Recognition of a helical surface on a Nocardioides HPt domain

A surface that mixes leucine and tyrosine with arginine, glutamate and asparagine poses a double problem: a partner must cover nonpolar carbon while compensating any polar groups it takes out of water. The helices of this target, an HPt domain-containing protein from Nocardioides, form such a surface.

Target sequence: MQLPPTPAIAGLDVERLDELRDLDPGNTTYLDRALANFVRNSLEAPAKFREIIADGDAAQLRASAHRLLGSALNLGTVVAVEPLRALEAHADSGTTAGAELLVPAADGALRRGRAQLALYQATYQAMGVDPAHSA

Starting minibinder, 75 residues: MDYAEELLKNFDDPEVRKKISLGLAIFYVFNPFDDSDISEEVVEEIAKALGISKKEAEEFIKGADELQDYYFKNQ

All structures and binding outcomes here are computed predictions, not measurements. Mutations are always in the binder, and each mutant is compared with the reference, the best design so far, initially the starting sequence.

The first mutant combines Ser21→Glu and Phe30→Tyr. Ser21, in helix 2, hydrogen-bonds to target Arg16, and loop residue Phe30 lies against target Tyr30 and Ala34. The pair seems to diminish predicted affinity. The new tyrosine hydrogen-bonds to target Arg33. Glu21 forms a salt bridge with target Arg16, but repulsion from nearby target Glu19 may offset it.

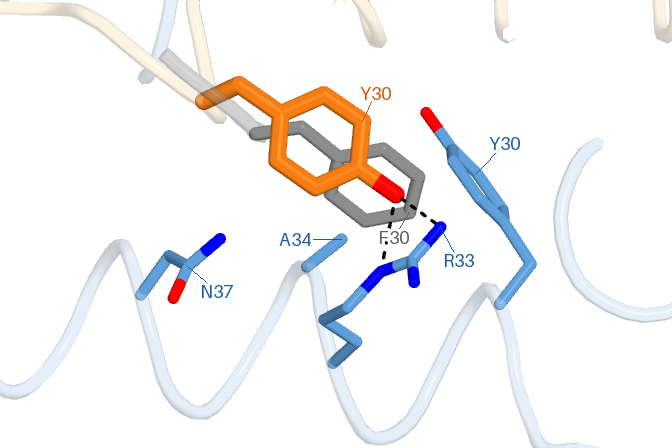
Phe30→Tyr, with the old side chain gray, the new one orange, and target Tyr30, Arg33, Ala34 and Asn37 blue. The close-ups each come from a single predicted structure, whose polar contacts are dashed; the discussion ignores those that don't recur across predictions.

Phe30→Leu comes with Gln68→Thr in helix 4, where glutamine contacts target Leu73 and hydrogen-bonds to target Asn74. Once both are made, the binder is expected to grip about as tightly as the reference. Leu30 still meets target Tyr30, while Thr68 only grazes the surface. New hydrogen bonds, including one from binder Asp65 to target His66, may compensate. Neither mutation is kept.

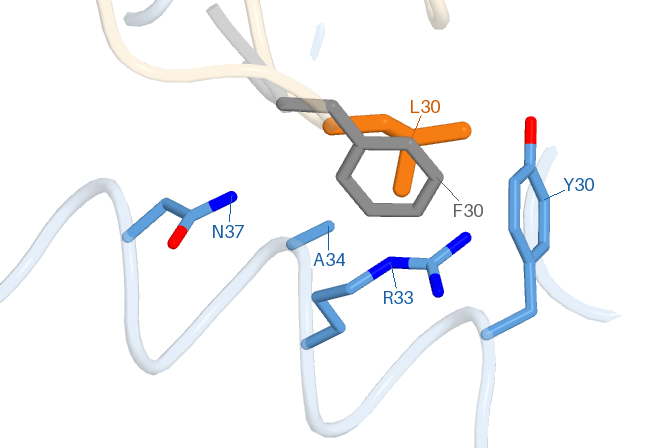
Phe30→Leu beside target Tyr30, Arg33, Ala34 and Asn37.

Gln68→Tyr is paired with Tyr28→Asn in helix 2. Tyr28 covers target Gly70 and Asn74 and has a backbone hydrogen bond with target Ser71. This mutant is predicted to stick worse than the reference. Asn28 touches only target Ser71, Tyr68 meets target Gly70, and the binder shifts, perhaps because the ring at 28 helps seat it.

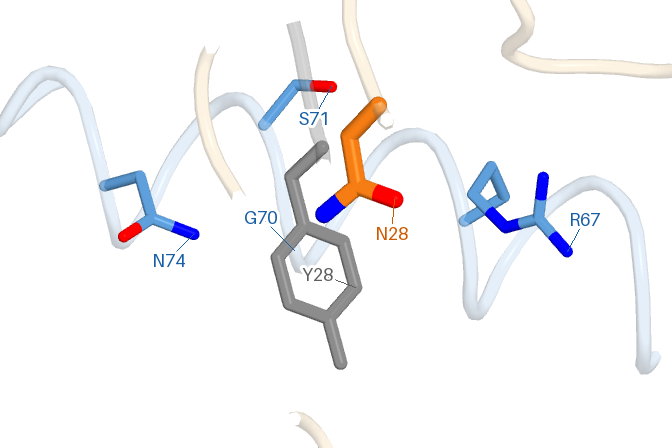
Tyr28→Asn beside target Arg67, Gly70, Ser71 and Asn74.

The binder is next altered by Glu45→Lys in helix 3 and Tyr71→Ile in helix 4. Glu45 brushes target Arg33, and Tyr71 hydrogen-bonds to target Glu19. The modelled grip loosens. Neither replacement keeps a lasting contact, so the lost hydrogen bond or the reversed charge could be responsible.

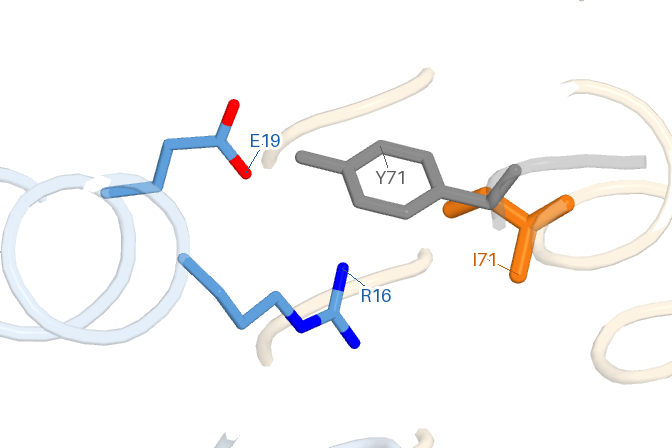
Tyr71→Ile with target Arg16 and Glu19.

Ser21→Asp and Tyr28→His replace the serine bonded to target Arg16 and the ring over target Gly70. After these mutations, computed affinity falls below that of the reference. His28 contacts target Arg67, Gly70 and Ser71, and the binder shifts. Like glutamate, Asp21 pairs with target Arg16 at the possible cost of approaching target Glu19.

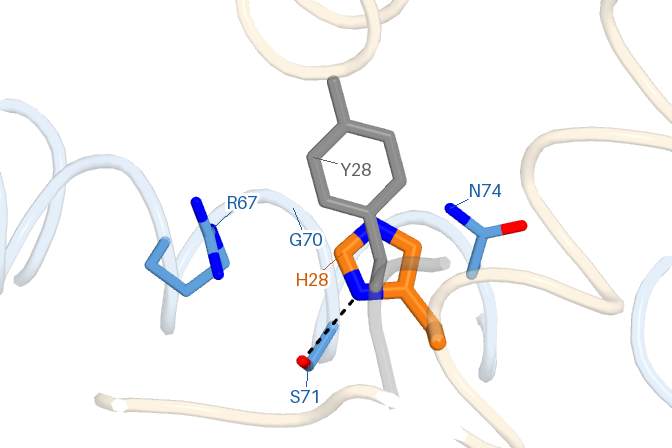
Tyr28→His beside target Arg67, Gly70, Ser71 and Asn74.

Val29→Asn in helix 2 accompanies Ala49→Ile in helix 3. Val29 rests on target Ala34, Ser71 and Leu75, while Ala49 has no stable partner. Bearing both substitutions, the binder is predicted to bind far more strongly, and it becomes the reference. Asn29 retains contact with target Ala34 and Leu75 and adds hydrogen bonds to target Ser71 and Asn74. Ile49 reaches target Tyr30, and binder Phe33 settles against target Asn41, Ala45 and Lys48. The amide plausibly satisfies polar groups that valine can only cover, although its contribution is not isolated.

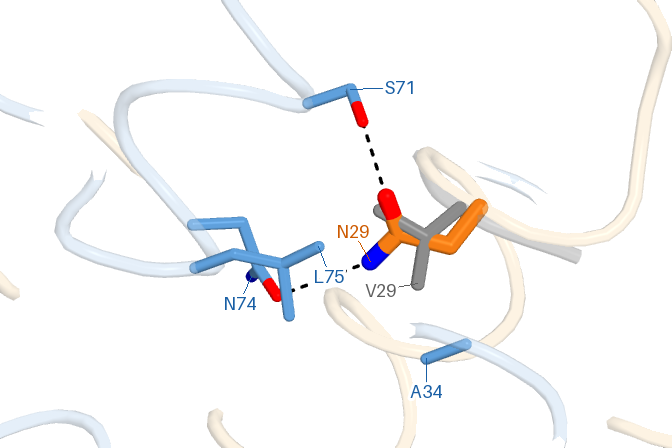
Val29→Asn among target Ala34, Ser71, Asn74 and Leu75.

Ile38→His changes a loop residue that only skims target Arg67. It appears to lower predicted affinity. His38 finds no steady partner, and binder Phe30 leaves target Tyr30, Arg33 and Ala34, suggesting an indirect effect through loop shape.

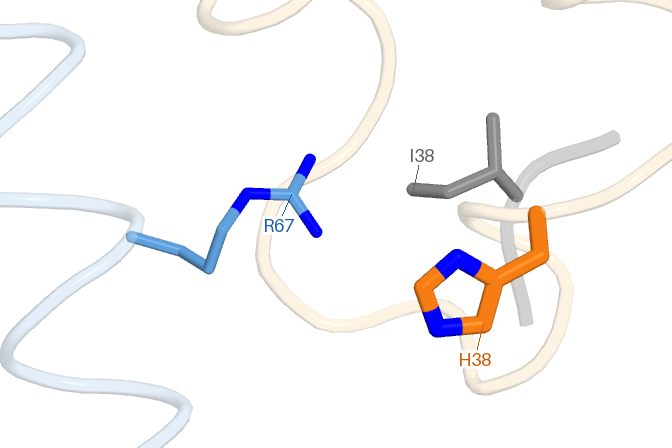
Ile38→His with target Arg67.

Phe30→His and Ile38→Pro replace both that isoleucine and the ring lying on target Tyr30, Arg33 and Ala34. With both in place, the binder is expected to grip more loosely than the reference. His30 merely grazes target Asn41, Pro38 holds no contact, and binder Asn29 loses its bond to target Asn74. Lost nonpolar packing and a stiffer loop may both contribute.

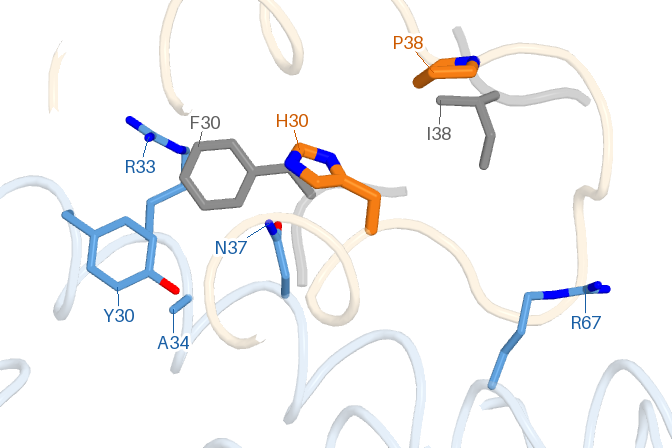
Phe30→His and Ile38→Pro with target Tyr30, Arg33, Ala34, Asn37 and Arg67.

Ala25→Leu in helix 2 is combined with the reversion Ile49→Ala. Ala25 scarcely reaches target Leu20 and Asn74, and Ile49 rests on target Tyr30. The mutant is predicted to stick better than the reference and replaces it. Leu25 lies against target Leu20, Tyr30 and Ala34, probably filling nonpolar space that a methyl group leaves open. Ala49 still touches target Tyr30.

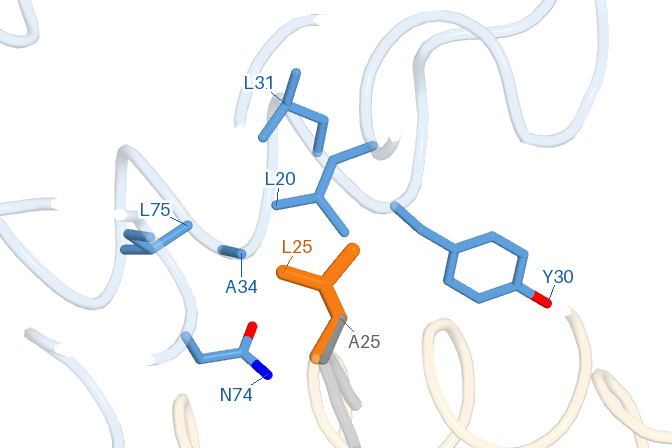
Ala25→Leu among target Leu20, Tyr30, Leu31 and Ala34.

Leu25→Phe and Ala49→Gly alter the same two neighbors of target Tyr30. The computed grip weakens. Phe25 meets the same residues as leucine, Gly49 loses contact, and binder Lys18, Leu22 and Tyr28 shed some packing. The ring may be too bulky, or glycine may unsettle helix 3.

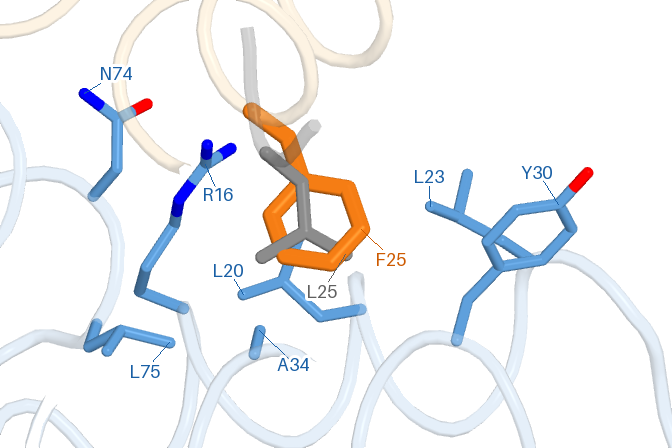
Leu25→Phe among target Leu20, Leu23, Tyr30 and Ala34.

Tyr28→Gln is joined by Phe72→His in helix 4. Here Tyr28 covers target Gly70 and Ser71, and Phe72 contacts target Arg16 and Asn74. After the exchange, the binder shows a predicted loss of affinity. Gln28 hydrogen-bonds to target Ser71 while binder Asn29 ceases to, and His72 moves to target Leu73. The new bond may simply displace an existing one, leaving the lost aromatic packing uncompensated.

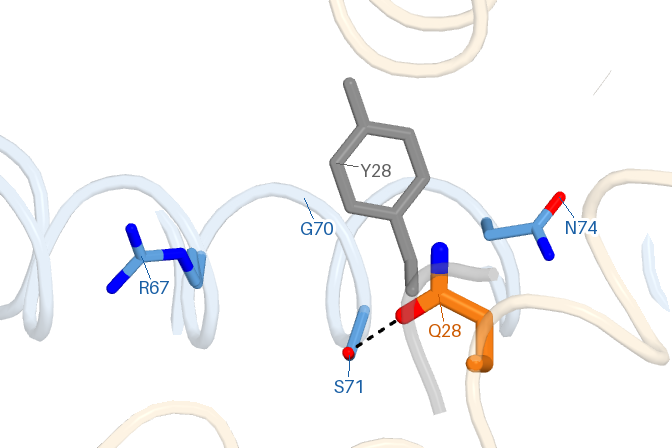
Tyr28→Gln beside target Arg67, Gly70, Ser71 and Asn74.

Leu25→Gln and Asp34→Tyr replace the leucine on target Leu20, Tyr30 and Ala34 and a loop aspartate that brushes target Arg67. Bearing both, the binder has about the same predicted strength, and the reference stands. Gln25 keeps leucine's partners, while Tyr34 hydrogen-bonds to target Glu44 and lies on target Lys48. Size may matter more than polarity at 25, or gains at 34 may mask a loss.

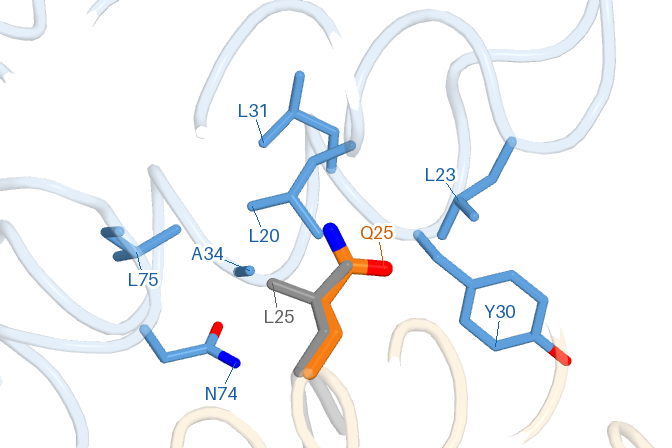
Leu25→Gln among target Leu20, Leu23, Tyr30 and Ala34.

Lys18→Phe in helix 2 is paired with Tyr71→Asp. Lys18 rests on target Leu23, and Tyr71 both covers and hydrogen-bonds to target Glu19. Together the mutations seem to diminish predicted affinity greatly. Phe18 spreads across target Arg16, Glu19, Leu20 and Leu23, but Asp71 hardly reaches the target, and binder Ser21 and Gln68 lose hydrogen bonds. The added packing apparently cannot repay these polar losses.

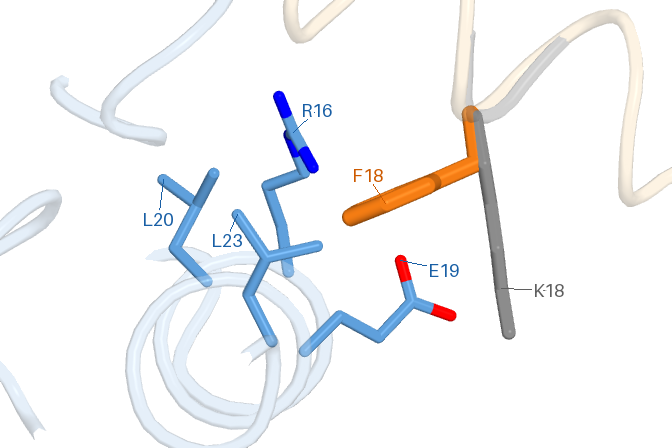
Lys18→Phe, with the old binder laid onto the new pose, beside target Arg16, Glu19, Leu20 and Leu23.

Ser36→Asp changes a loop residue with no persistent target contact. Once it is made, the binder is expected to grip more tightly, and it becomes the reference. Asp36 only grazes target Arg67, while binder Tyr28 and Asn29 regain target Asn74 and binder Phe30 regains target Tyr30. Charge attraction or a change in loop shape may help, but direct contact explains little.

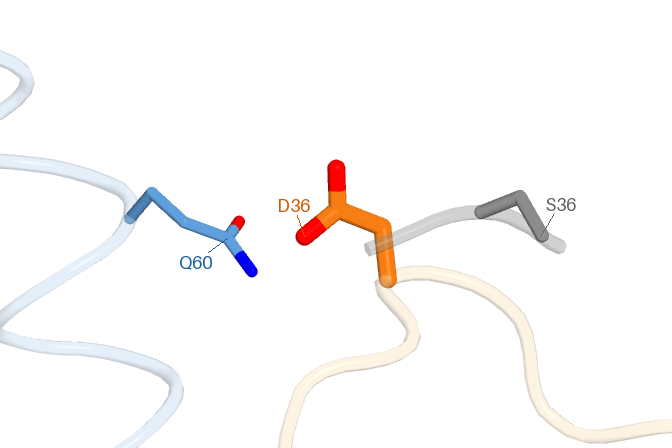
Ser36→Asp with target Gln60.

Leu25→Ala shortens the side chain lying on target Leu20, Tyr30 and Ala34. This mutant is predicted to stick worse than the reference. Ala25 makes only glancing contact with target Leu20 and Asn74. As a single change, it isolates the benefit of leucine, most likely from filling this space.

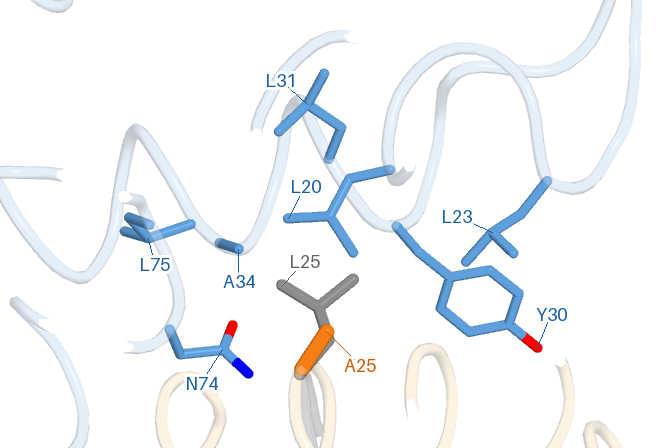
Leu25→Ala among target Leu20, Tyr30, Ala34 and Asn74.

Helix 4 is altered by Asp65→Asn and Phe72→Asn. Asp65 touches and hydrogen-bonds to target His66, and Phe72 lies on target Arg16. The modelled grip is loosened. Asn65 keeps the hydrogen bond, but Asn72 only skims target Leu73, and binder Gln68 releases target Asn74. Loss of either the ring or the charge could account for this.

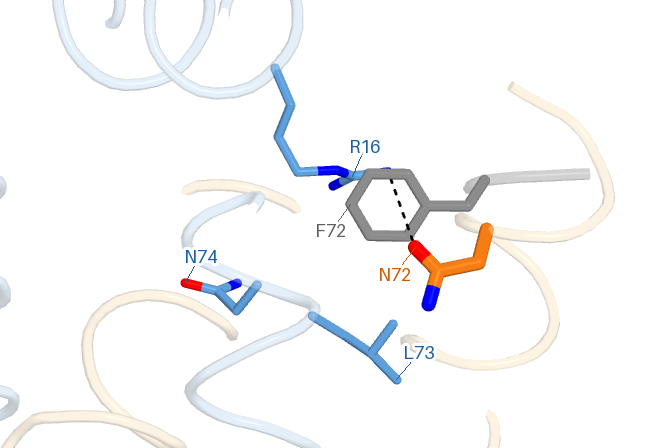
Phe72→Asn with target Arg16, Leu73 and Asn74.

Leu22→Ile and Leu24→Phe both fall in helix 2, where Leu22 spans target Leu23 and Tyr30 and Leu24 brushes target Asn74. After these mutations, predicted affinity drops. Ile22 keeps only target Tyr30. Phe24 presses on target Asn74, possibly displacing binder Tyr28 and Asn29, which both lose their hold there.

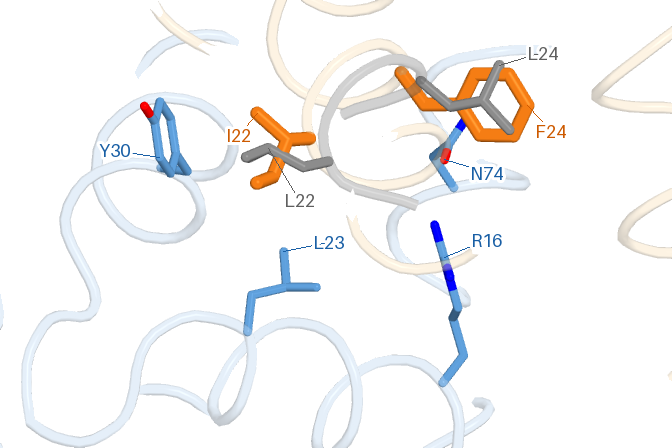
Leu22→Ile and Leu24→Phe with target Arg16, Leu23, Tyr30 and Asn74.

The best design overall carries Ala25→Leu, Val29→Asn and Ser36→Asp, and is predicted to bind far better than the starting design.

Final sequence: MDYAEELLKNFDDPEVRKKISLGLLIFYNFNPFDDDDISEEVVEEIAKALGISKKEAEEFIKGADELQDYYFKNQ

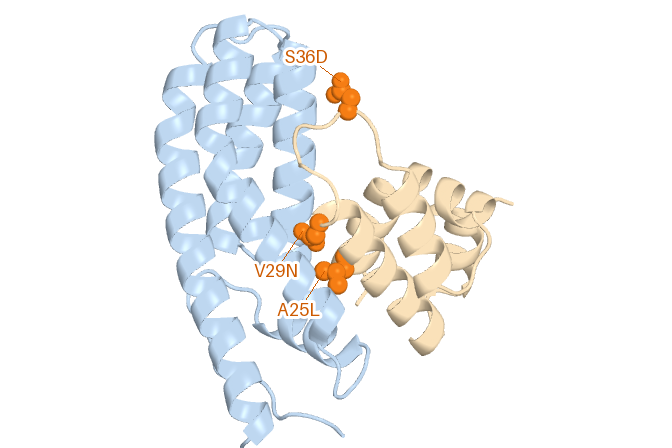
The final complex, with the target pale blue, the binder pale orange, and side chains that differ from the start as orange spheres.

The predictions favor an interface carried by binder helix 2 and the following loop. Position 25 suits a medium-sized side chain such as leucine against target Leu20, Tyr30 and Ala34. Position 29 appears to suit a small amide that bonds to target Ser71 and Asn74. In the loop, Phe30 and Phe33 supply packing, while Asp36 and Ile38 are preferred to the alternatives tested despite little direct contact. Paired mutations also argue, less firmly, for keeping aromatic Tyr28, Tyr71 and Phe72, and a nonpolar residue at 30. The predictions disfavor alanine at 25 and, again from paired changes, an acid at 21 near target Glu19 and bulky rings at 24 or 25. Above all, they discourage adding contacts at the expense of the existing hydrogen bonds around target Arg16, Glu19, Ser71 and Asn74.